Mutating a minibinder against methylated-DNA--[protein]-cysteine S-methyltransferase

The target is methylated-DNA--[protein]-cysteine S-methyltransferase from Planctomycetota, possibly a single domain of it: MGSVMDHQYNLFKTHWGWFGLLGNDRGLIRTCLPVAHKEAVHSRMLSDFPSAEQSKKAFSALQKAIEDYYKGHPVDFRDVAVCPDGFSEFRRTISTALKTISYGKTVSYTQLAVLAGSPKAARAIGTVMAQNPLPLIIPCHRVIKADGTPGLFSTAGGIGTKIRMLELEKSI

The starting minibinder is: MRFDDAEEIRRDARELASSGDQRALRRKHGLDQLDIEEAREYVRIARELLEEIGNFTPKEEAYIRAQIELTEGFIASEERRR

Predicted structure:
Amino acid sequence: MGSVMDHQYNLFKTHWGWFGLLGNDRGLIRTCLPVAHKEAVHSRMLSDFPSAEQSKKAFSALQKAIEDYYKGHPVDFRDVAVCPDGFSEFRRTISTALKTISYGKTVSYTQLAVLAGSPKAARAIGTVMAQNPLPLIIPCHRVIKADGTPGLFSTAGGIGTKIRMLELEKSI
Amino acid sequence: MRFDDAEEIRRDARELASSGDQRALRRKHGLDQLDIEEAREYVRIARELLEEIGNFTPKEEAYIRAQIELTEGFIASEERRR
């Protein structure tokens, strides 16, 4: 029972597989990019939140937007509320800047550092990106190397998923 | 940082471009960590973001422009020291 912590999650099918959302009244805490097996998404959603309750209504408008994204429709997630708990000030700054990078656009690590007001922080941004709890919503896949190559991607499917997302958005 | 801080940043930019105690403002905005060539590169990249990346909201654009003004104020103050 989630009486002490009011955490909710939902799992739903997209064209790319099962997507997961976890959050509370303050916003999203975690997303899981599509994978083939529903059970893997379920395990990821509950790993640190064993009392979270499944709700088909949790973030239902966002679910529809995410389903549309995986159909190839431009979707703007800029205003999706993110729960701030556990974010360092640096992660919050980088995440805020990254959310301004629209569908179909990319930036280099240096460009993101400048946008975030931390021009010398490109290497530290890589660490924040690797630990992004909200891929897609905080669009870490839109950050690429200056030479145009995708760089690393730590989420499910790795660099292959990043390339596929960039191709979907027609930004490579 | 907050995208709604543009007016405060712009006020600080004007003070950096003129006279007064520059040390506290430079530290407030991290400008004490930049040399003039790095600051010029920052401005170039920030303008590139506005012109080529685009699709920023008016508040986001105002923030980026304020940061450009701030950094140009710093450059001007450094050029006066030469």
């Amino acid at each position: 029972m989630g009486s002490v912590m009011d955490h909710q999650y939902n799992l739903f099918k997209t064209h790319w597989g099962w997507f997961g959302l976890l959050g509370n009244d303050r916003g999203l805490i975690r997303t899981c990019l599509p994978v083939a097996h529903k059970e893997a998404v379920h395990s990821r959603m509950l790993s640190d939140f064993p009392s979270a309750e499944q709700s088909k209504k949790a973030f239902s408008a966002l679910q529809k937007a995410i389903e549309d994204y995986y159909k190839g429709h431009p979707v703007d997630f800029r205003d999706v509320a993110v729960c701030p708990d556990g974010f360092s000030e640096f992660r919050r700054t980088i995440s805020t800047a990254l959310k301004t990078i629209s569908y179909g656009k990319t930036v280099s690590y240096t460009q993101l550092a400048v946008l975030a007001g931390s021009p010398k922080a490109a290497r530290a941004i890589g660490t924040v990106m690797a630990q992004n709890p909200l891929p897609l919503i905080i669009p870490c896949h839109r950050v690429i190397k200056a030479d145009g190559t995708p760089g690393l991607f730590s989420t499910a499917g790795g660099i292959g998923t990043k390339i596929r997302m960039l191709e979907l958005e027609k930004s490579i | 940082m907050r995208f709604d801080d543009a007016e405060e940043i712009r006020r600080d930019a004007r003070e950096l471009a003129s006279s007064g105690d520059q040390r506290a403002l430079r530290r407030k905005h991290g400008l004490d960590q930049l040399d003039i060539e790095e600051a010029r590169e920052y401005v170039r990249i920030a303008r590139e973001l506005l012109e080529e990346i685009g699709n920023f909201t008016p508040k986001e654009e105002a923030y980026i422009r304020a940061q450009i003004e701030l950094t140009e104020g710093f450059i001007a103050s450094e050029e006066r020291r030469r």

All structures and binding effects here are computational predictions, and none comes from an experiment.

What happens in the first trial, when the binder receives E38S in helix 3 and T57M in a loop? The pair is predicted to diminish binding greatly. In the starting design, Glu38 forms a salt bridge with the target's Lys120, and Thr57 rests against the target's Arg78. The variant has no reliable placement on the target. Serine cannot supply the lost charge, but either mutation could be responsible.

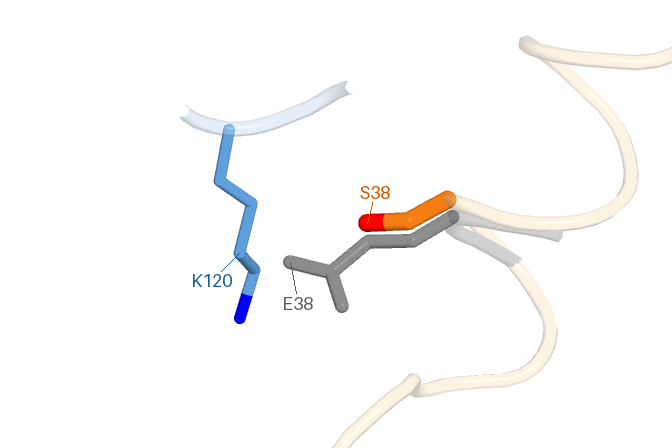
E38S beside the target's Lys120, with the variant overlaid on the earlier pose, the old side chain gray, the new one orange and target residues blue. Only one of the repeated predictions is pictured each time, with dashes for its possible hydrogen bonds; the text follows the consensus of the predictions, so the two can differ.

How does E60A, in helix 4, compare with the starting design? It ranks far worse. The binder's Glu60 pairs with the charge of the target's Arg78 and lies against Thr100. Alanine has neither the charge nor the reach for this, and the bound arrangement becomes uncertain, suggesting that Glu60 is an anchor.

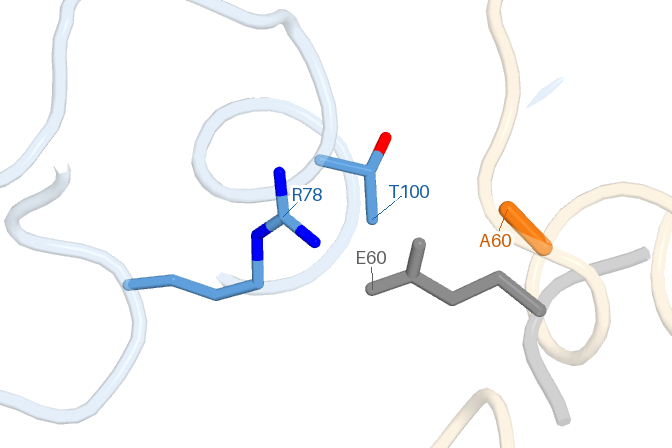
E60A with the target's Arg78 and Thr100.

What about E38Q/N55L? The result is a large predicted loss, with no convincing complex. Glutamine neutralizes the binder's partner for Lys120, while leucine replaces Asn55, a loop residue whose backbone hydrogen bonds to the target's Arg78. This trial cannot separate the two effects.

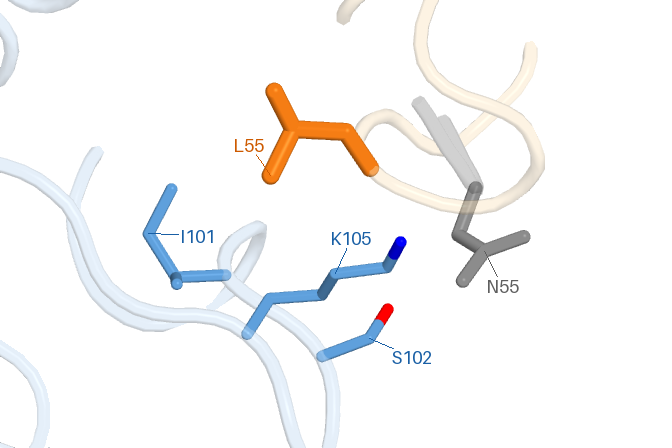
N55L overlaid on the earlier pose, near the target's Ile101, Ser102 and Lys105.

How does the binder respond to E48R in helix 3? It scores far below the starting design. Glu48 hydrogen bonds to the target's Gln111, whereas the arginine variant finds no dependable binding position. Arginine can donate hydrogen bonds but cannot accept them as glutamate does, and its positive charge may be unwelcome on a surface bearing several lysines.

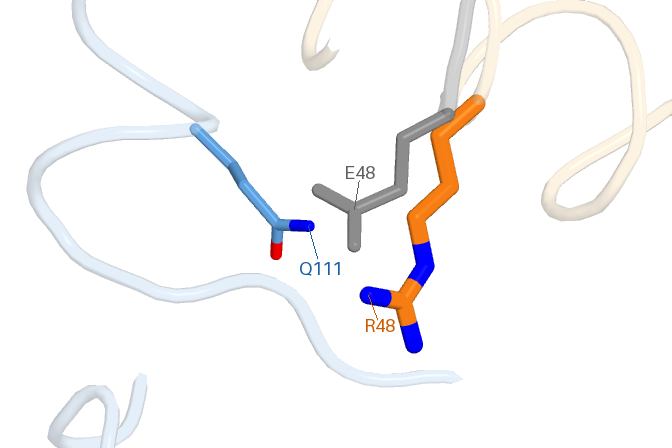
E48R with the target's Gln111.

What does N55G do in the loop after helix 3? It is predicted to boost binding greatly, and this variant becomes the working design. The binder's Gly55 keeps the backbone hydrogen bond to the target's Arg78 and adds one to Ser102. Glycine allows backbone angles that most residues resist, so it plausibly lets the loop settle closer to the target.

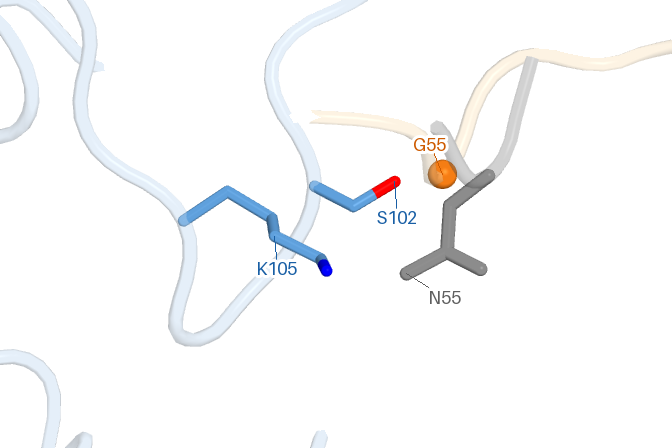
N55G near the target's Ser102 and Lys105.

With Gly55 in place, what comes of M1T/L34F, both in loops? The pair is predicted to be tolerated, ranking about level, and the working design stays as it is. Met1 had touched the target's Thr93, Ala97 and Ala116, with a backbone hydrogen bond to Thr93; the smaller Thr1 rests on Thr96 instead. Phe34 fails to maintain Leu34's contact with Lys120, and the binder's Gln33 loses its backbone hydrogen bond to that lysine. New contacts may compensate: the binder's Arg2 hydrogen bonds to the Ala116 backbone, and its Phe3 reaches Ala97 and Leu115.

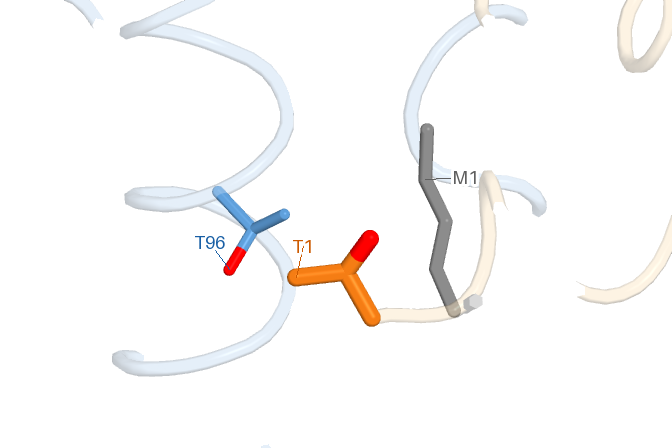
M1T beside the target's Thr96, with the old binder overlaid on the new pose.

What is the effect of F56Y, next door to the new glycine? It is predicted to be highly damaging. The binder's Phe56 sits against the target's Thr100 and Leu115, but with tyrosine no trustworthy complex emerges. The only addition is a hydroxyl, which may be crowded or left without a hydrogen-bond partner in this largely nonpolar spot.

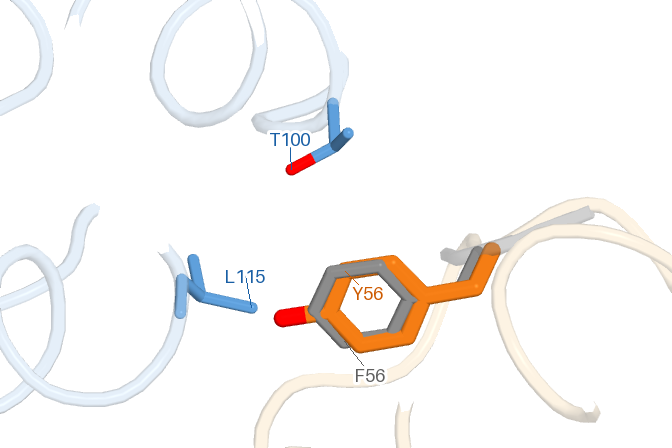
F56Y with the target's Thr100 and Leu115.

How does F3Y/I45L, in helices 1 and 3, fare? It ranks worse than the working design. Tyr3 keeps Phe3's contact with the target's Thr100 but gives up Thr96, and the binder's Met1 comes away from Thr93, Ala97 and Ala116. Leu45 retains Ile45's contacts with Gln111 and Val114 and adds Thr110, while the binder's Leu49 also reaches Val114. The loosened N-terminus may outweigh the extra packing along helix 3, though neither mutation is tested alone.

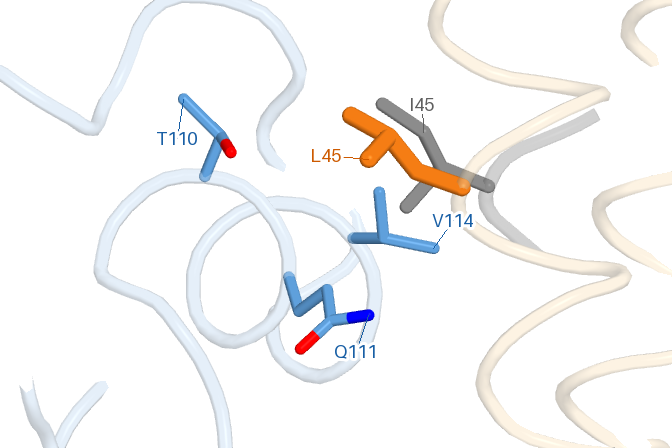
I45L with the target's Thr110, Gln111 and Val114.

What follows from placing glutamine at two binder positions, G55Q/E60Q? The variant scores far below the working design and has no well-defined position on the target. Gln55 puts a side chain where glycine's backbone meets Arg78 and Ser102, and Gln60 removes the charge that pairs with Arg78. Either could unsettle this region.

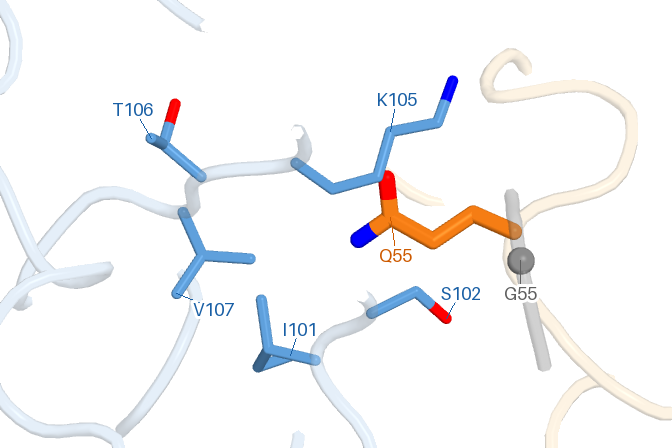
G55Q near the target's Ile101, Ser102, Lys105, Thr106 and Val107.

And if the mutation is E60D? It is predicted to diminish binding. The binder's Asp60 still touches the target's Thr100 but loses both the packing and the salt bridge with Arg78. Farther away, the binder's Met1 leaves Thr93 and Ala116, and its Phe3 leaves Thr100. Aspartate has glutamate's charge on a chain one carbon shorter, so reach appears to matter here.

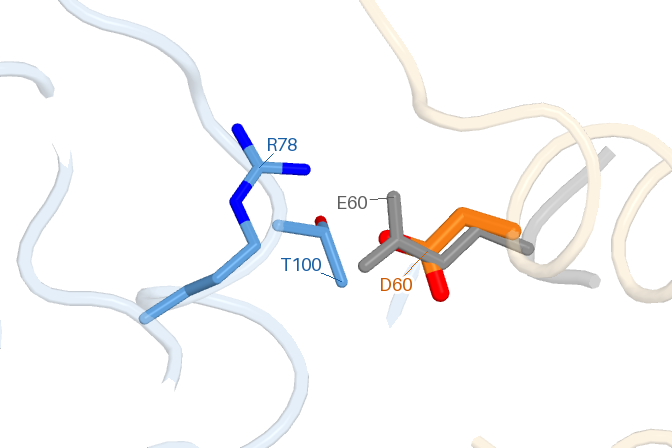
E60D with the target's Arg78 and Thr100.

What happens when that mutation is joined by one at the end of helix 3, as I53Y/E60D? A large predicted loss follows. The binder's Ile53 had made a backbone hydrogen bond to the target's Lys105, and Glu60 had held Arg78; now no credible complex forms. Since E60D alone does less harm, the bulky tyrosine probably adds to the damage, at least in this combination.

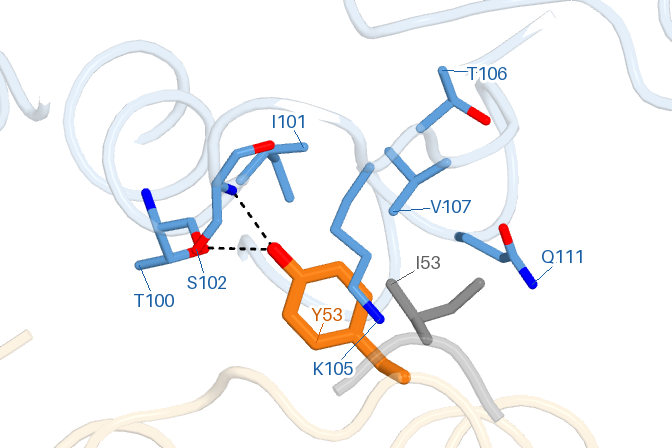
I53Y among the target's Thr100, Ile101, Ser102, Lys105, Thr106, Val107 and Gln111.

How does G55L do on its own? It ranks far worse than the working design. The binder's Gly55 had bonded through its backbone to Arg78 and Ser102, but the leucine variant cannot be placed with any certainty. Glycine is best here, asparagine is workable, and every variant with leucine or glutamine fares badly. That pattern would fit a tight turn, since asparagine is second only to glycine in adopting unusual backbone angles.

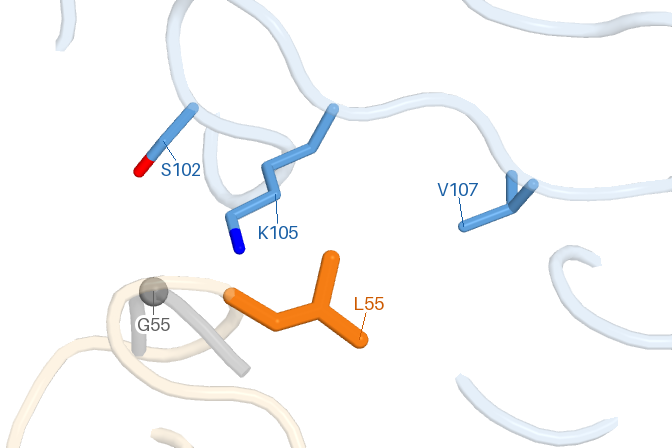
G55L overlaid on the earlier pose, near the target's Ser102, Lys105 and Val107.

What does E38D do in helix 3? It is predicted to be tolerated, with no clear gain, so Glu38 stays. The binder's Asp38 preserves the salt bridge with the target's Lys120 and also packs against it. The binder's Gln33 and Leu34 let go of that lysine, and Met1 loses Thr93, at no evident net cost. Unlike position 60, this site accepts the shorter acid, perhaps because the flexible lysine can move to meet it.

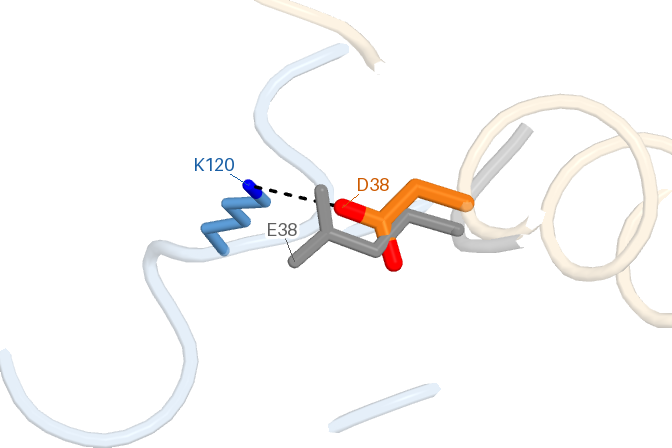
E38D with the target's Lys120.

Where does I53W leave the binder? It scores far below the working design. Trp53 lies against the target's Ile101, Lys105 and Val107, and the binder's Tyr42, Leu49 and Gln67 make new contacts around Val114 and Gly117. However, the backbone hydrogen bond from position 53 to Lys105 disappears, as do the bonds from Glu48 to Gln111 and from Gly55 to Ser102. Met1 also loses Ala97. The large ring seems to shift the binder, gaining packing at the expense of more valuable hydrogen bonds.

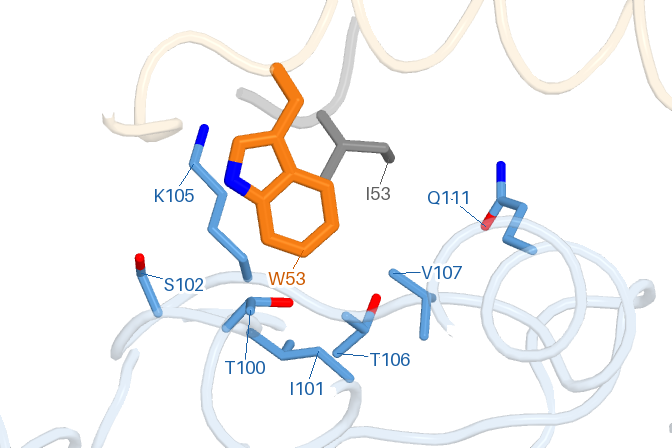
I53W among the target's Thr100, Ile101, Ser102, Lys105, Thr106, Val107 and Gln111.

What about E38N? This mutation is predicted to be damaging. The binder's Asn38 makes no lasting contact with the target, and Gln33, Leu34 and Met1 lose the same contacts as with E38D. Asparagine and aspartate are nearly the same size, so the comparison points to the negative charge facing Lys120 as what matters.

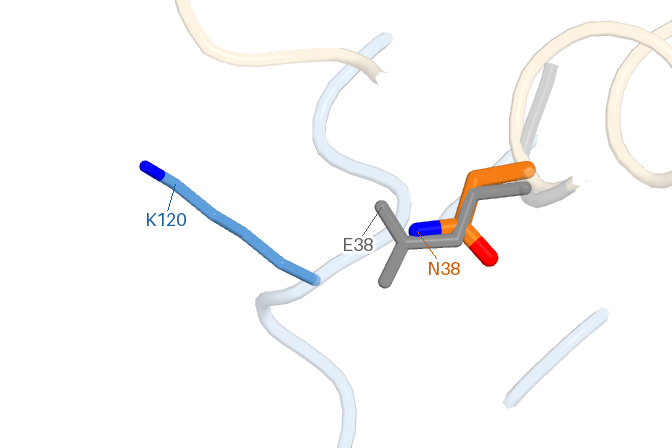
E38N with the target's Lys120.

How does I53V/T71Y, in helices 3 and 4, turn out? It is a predicted gain and becomes the working design. The binder's Val53 keeps the backbone hydrogen bond to the target's Lys105 and nestles against Val107. Tyr71 only grazes Pro119, where Thr71 had no consistent contact. Meanwhile, the binder's Leu34 leaves Lys120 and its Tyr42 leaves Val114. A compact residue at 53 may fit more comfortably, but these small shifts do not clearly explain the gain, and neither mutation can take the credit alone.

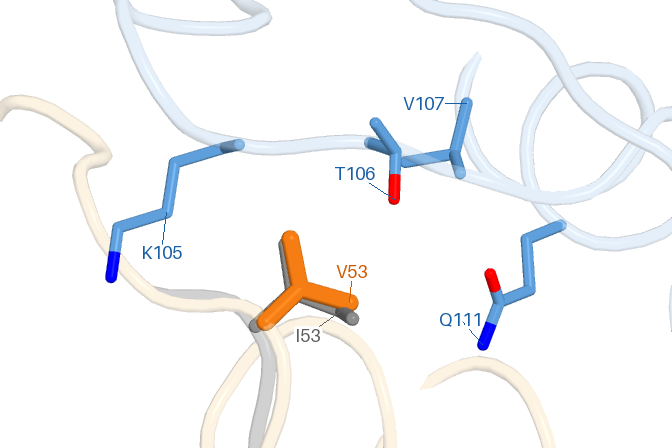
I53V with the target's Lys105, Thr106, Val107 and Gln111.

The best design overall carries I53V/N55G/T71Y and ranks far better than the start, with a confidently predicted interface. Its sequence is: MRFDDAEEIRRDARELASSGDQRALRRKHGLDQLDIEEAREYVRIARELLEEVGGFTPKEEAYIRAQIELYEGFIASEERRR

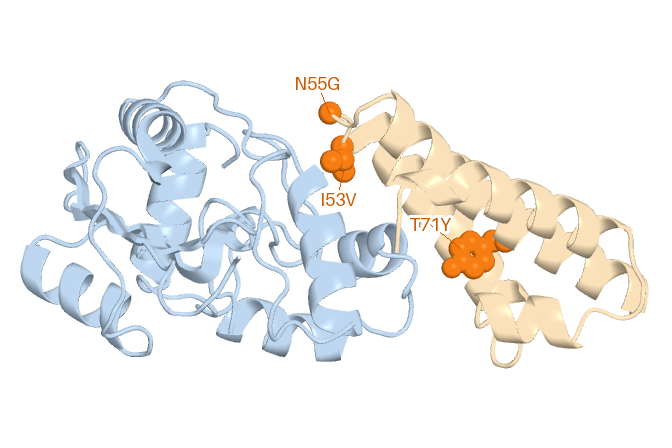
The final complex, with the target pale blue, the binder pale orange and the side chains that differ from the start as orange spheres.

What, then, does this target want from a binder? The predictions favor well-placed acidic side chains: glutamate at binder position 60 to reach the target's Arg78, glutamate or aspartate at 38 for Lys120, and glutamate at 48 to hydrogen bond with Gln111. They also favor a close backbone approach, with glycine at 55 bonding to Arg78 and Ser102, and a compact branched residue, valine or isoleucine, at 53 beside Lys105 and Val107.

Nonpolar packing carries much of the remaining predicted interface. The binder's Phe56 covers the target's Thr100 and Leu115, while Ile45, Leu49 and Ile64 line the patch formed by Gln111, Val114 and Leu115. Met1 and Phe3 lie along the target helix from Thr93 to Thr100, although those contacts appear able to rearrange. Tyr71 is favored only as tested, together with Val53.

The predictions argue against removing the charge at binder position 38, shortening the side chain at 60, or placing arginine at 48, leucine at 55, tyrosine at 56 or a large aromatic residue at 53. Extra packing appears to be a poor trade when it displaces the hydrogen bonds that position the binder.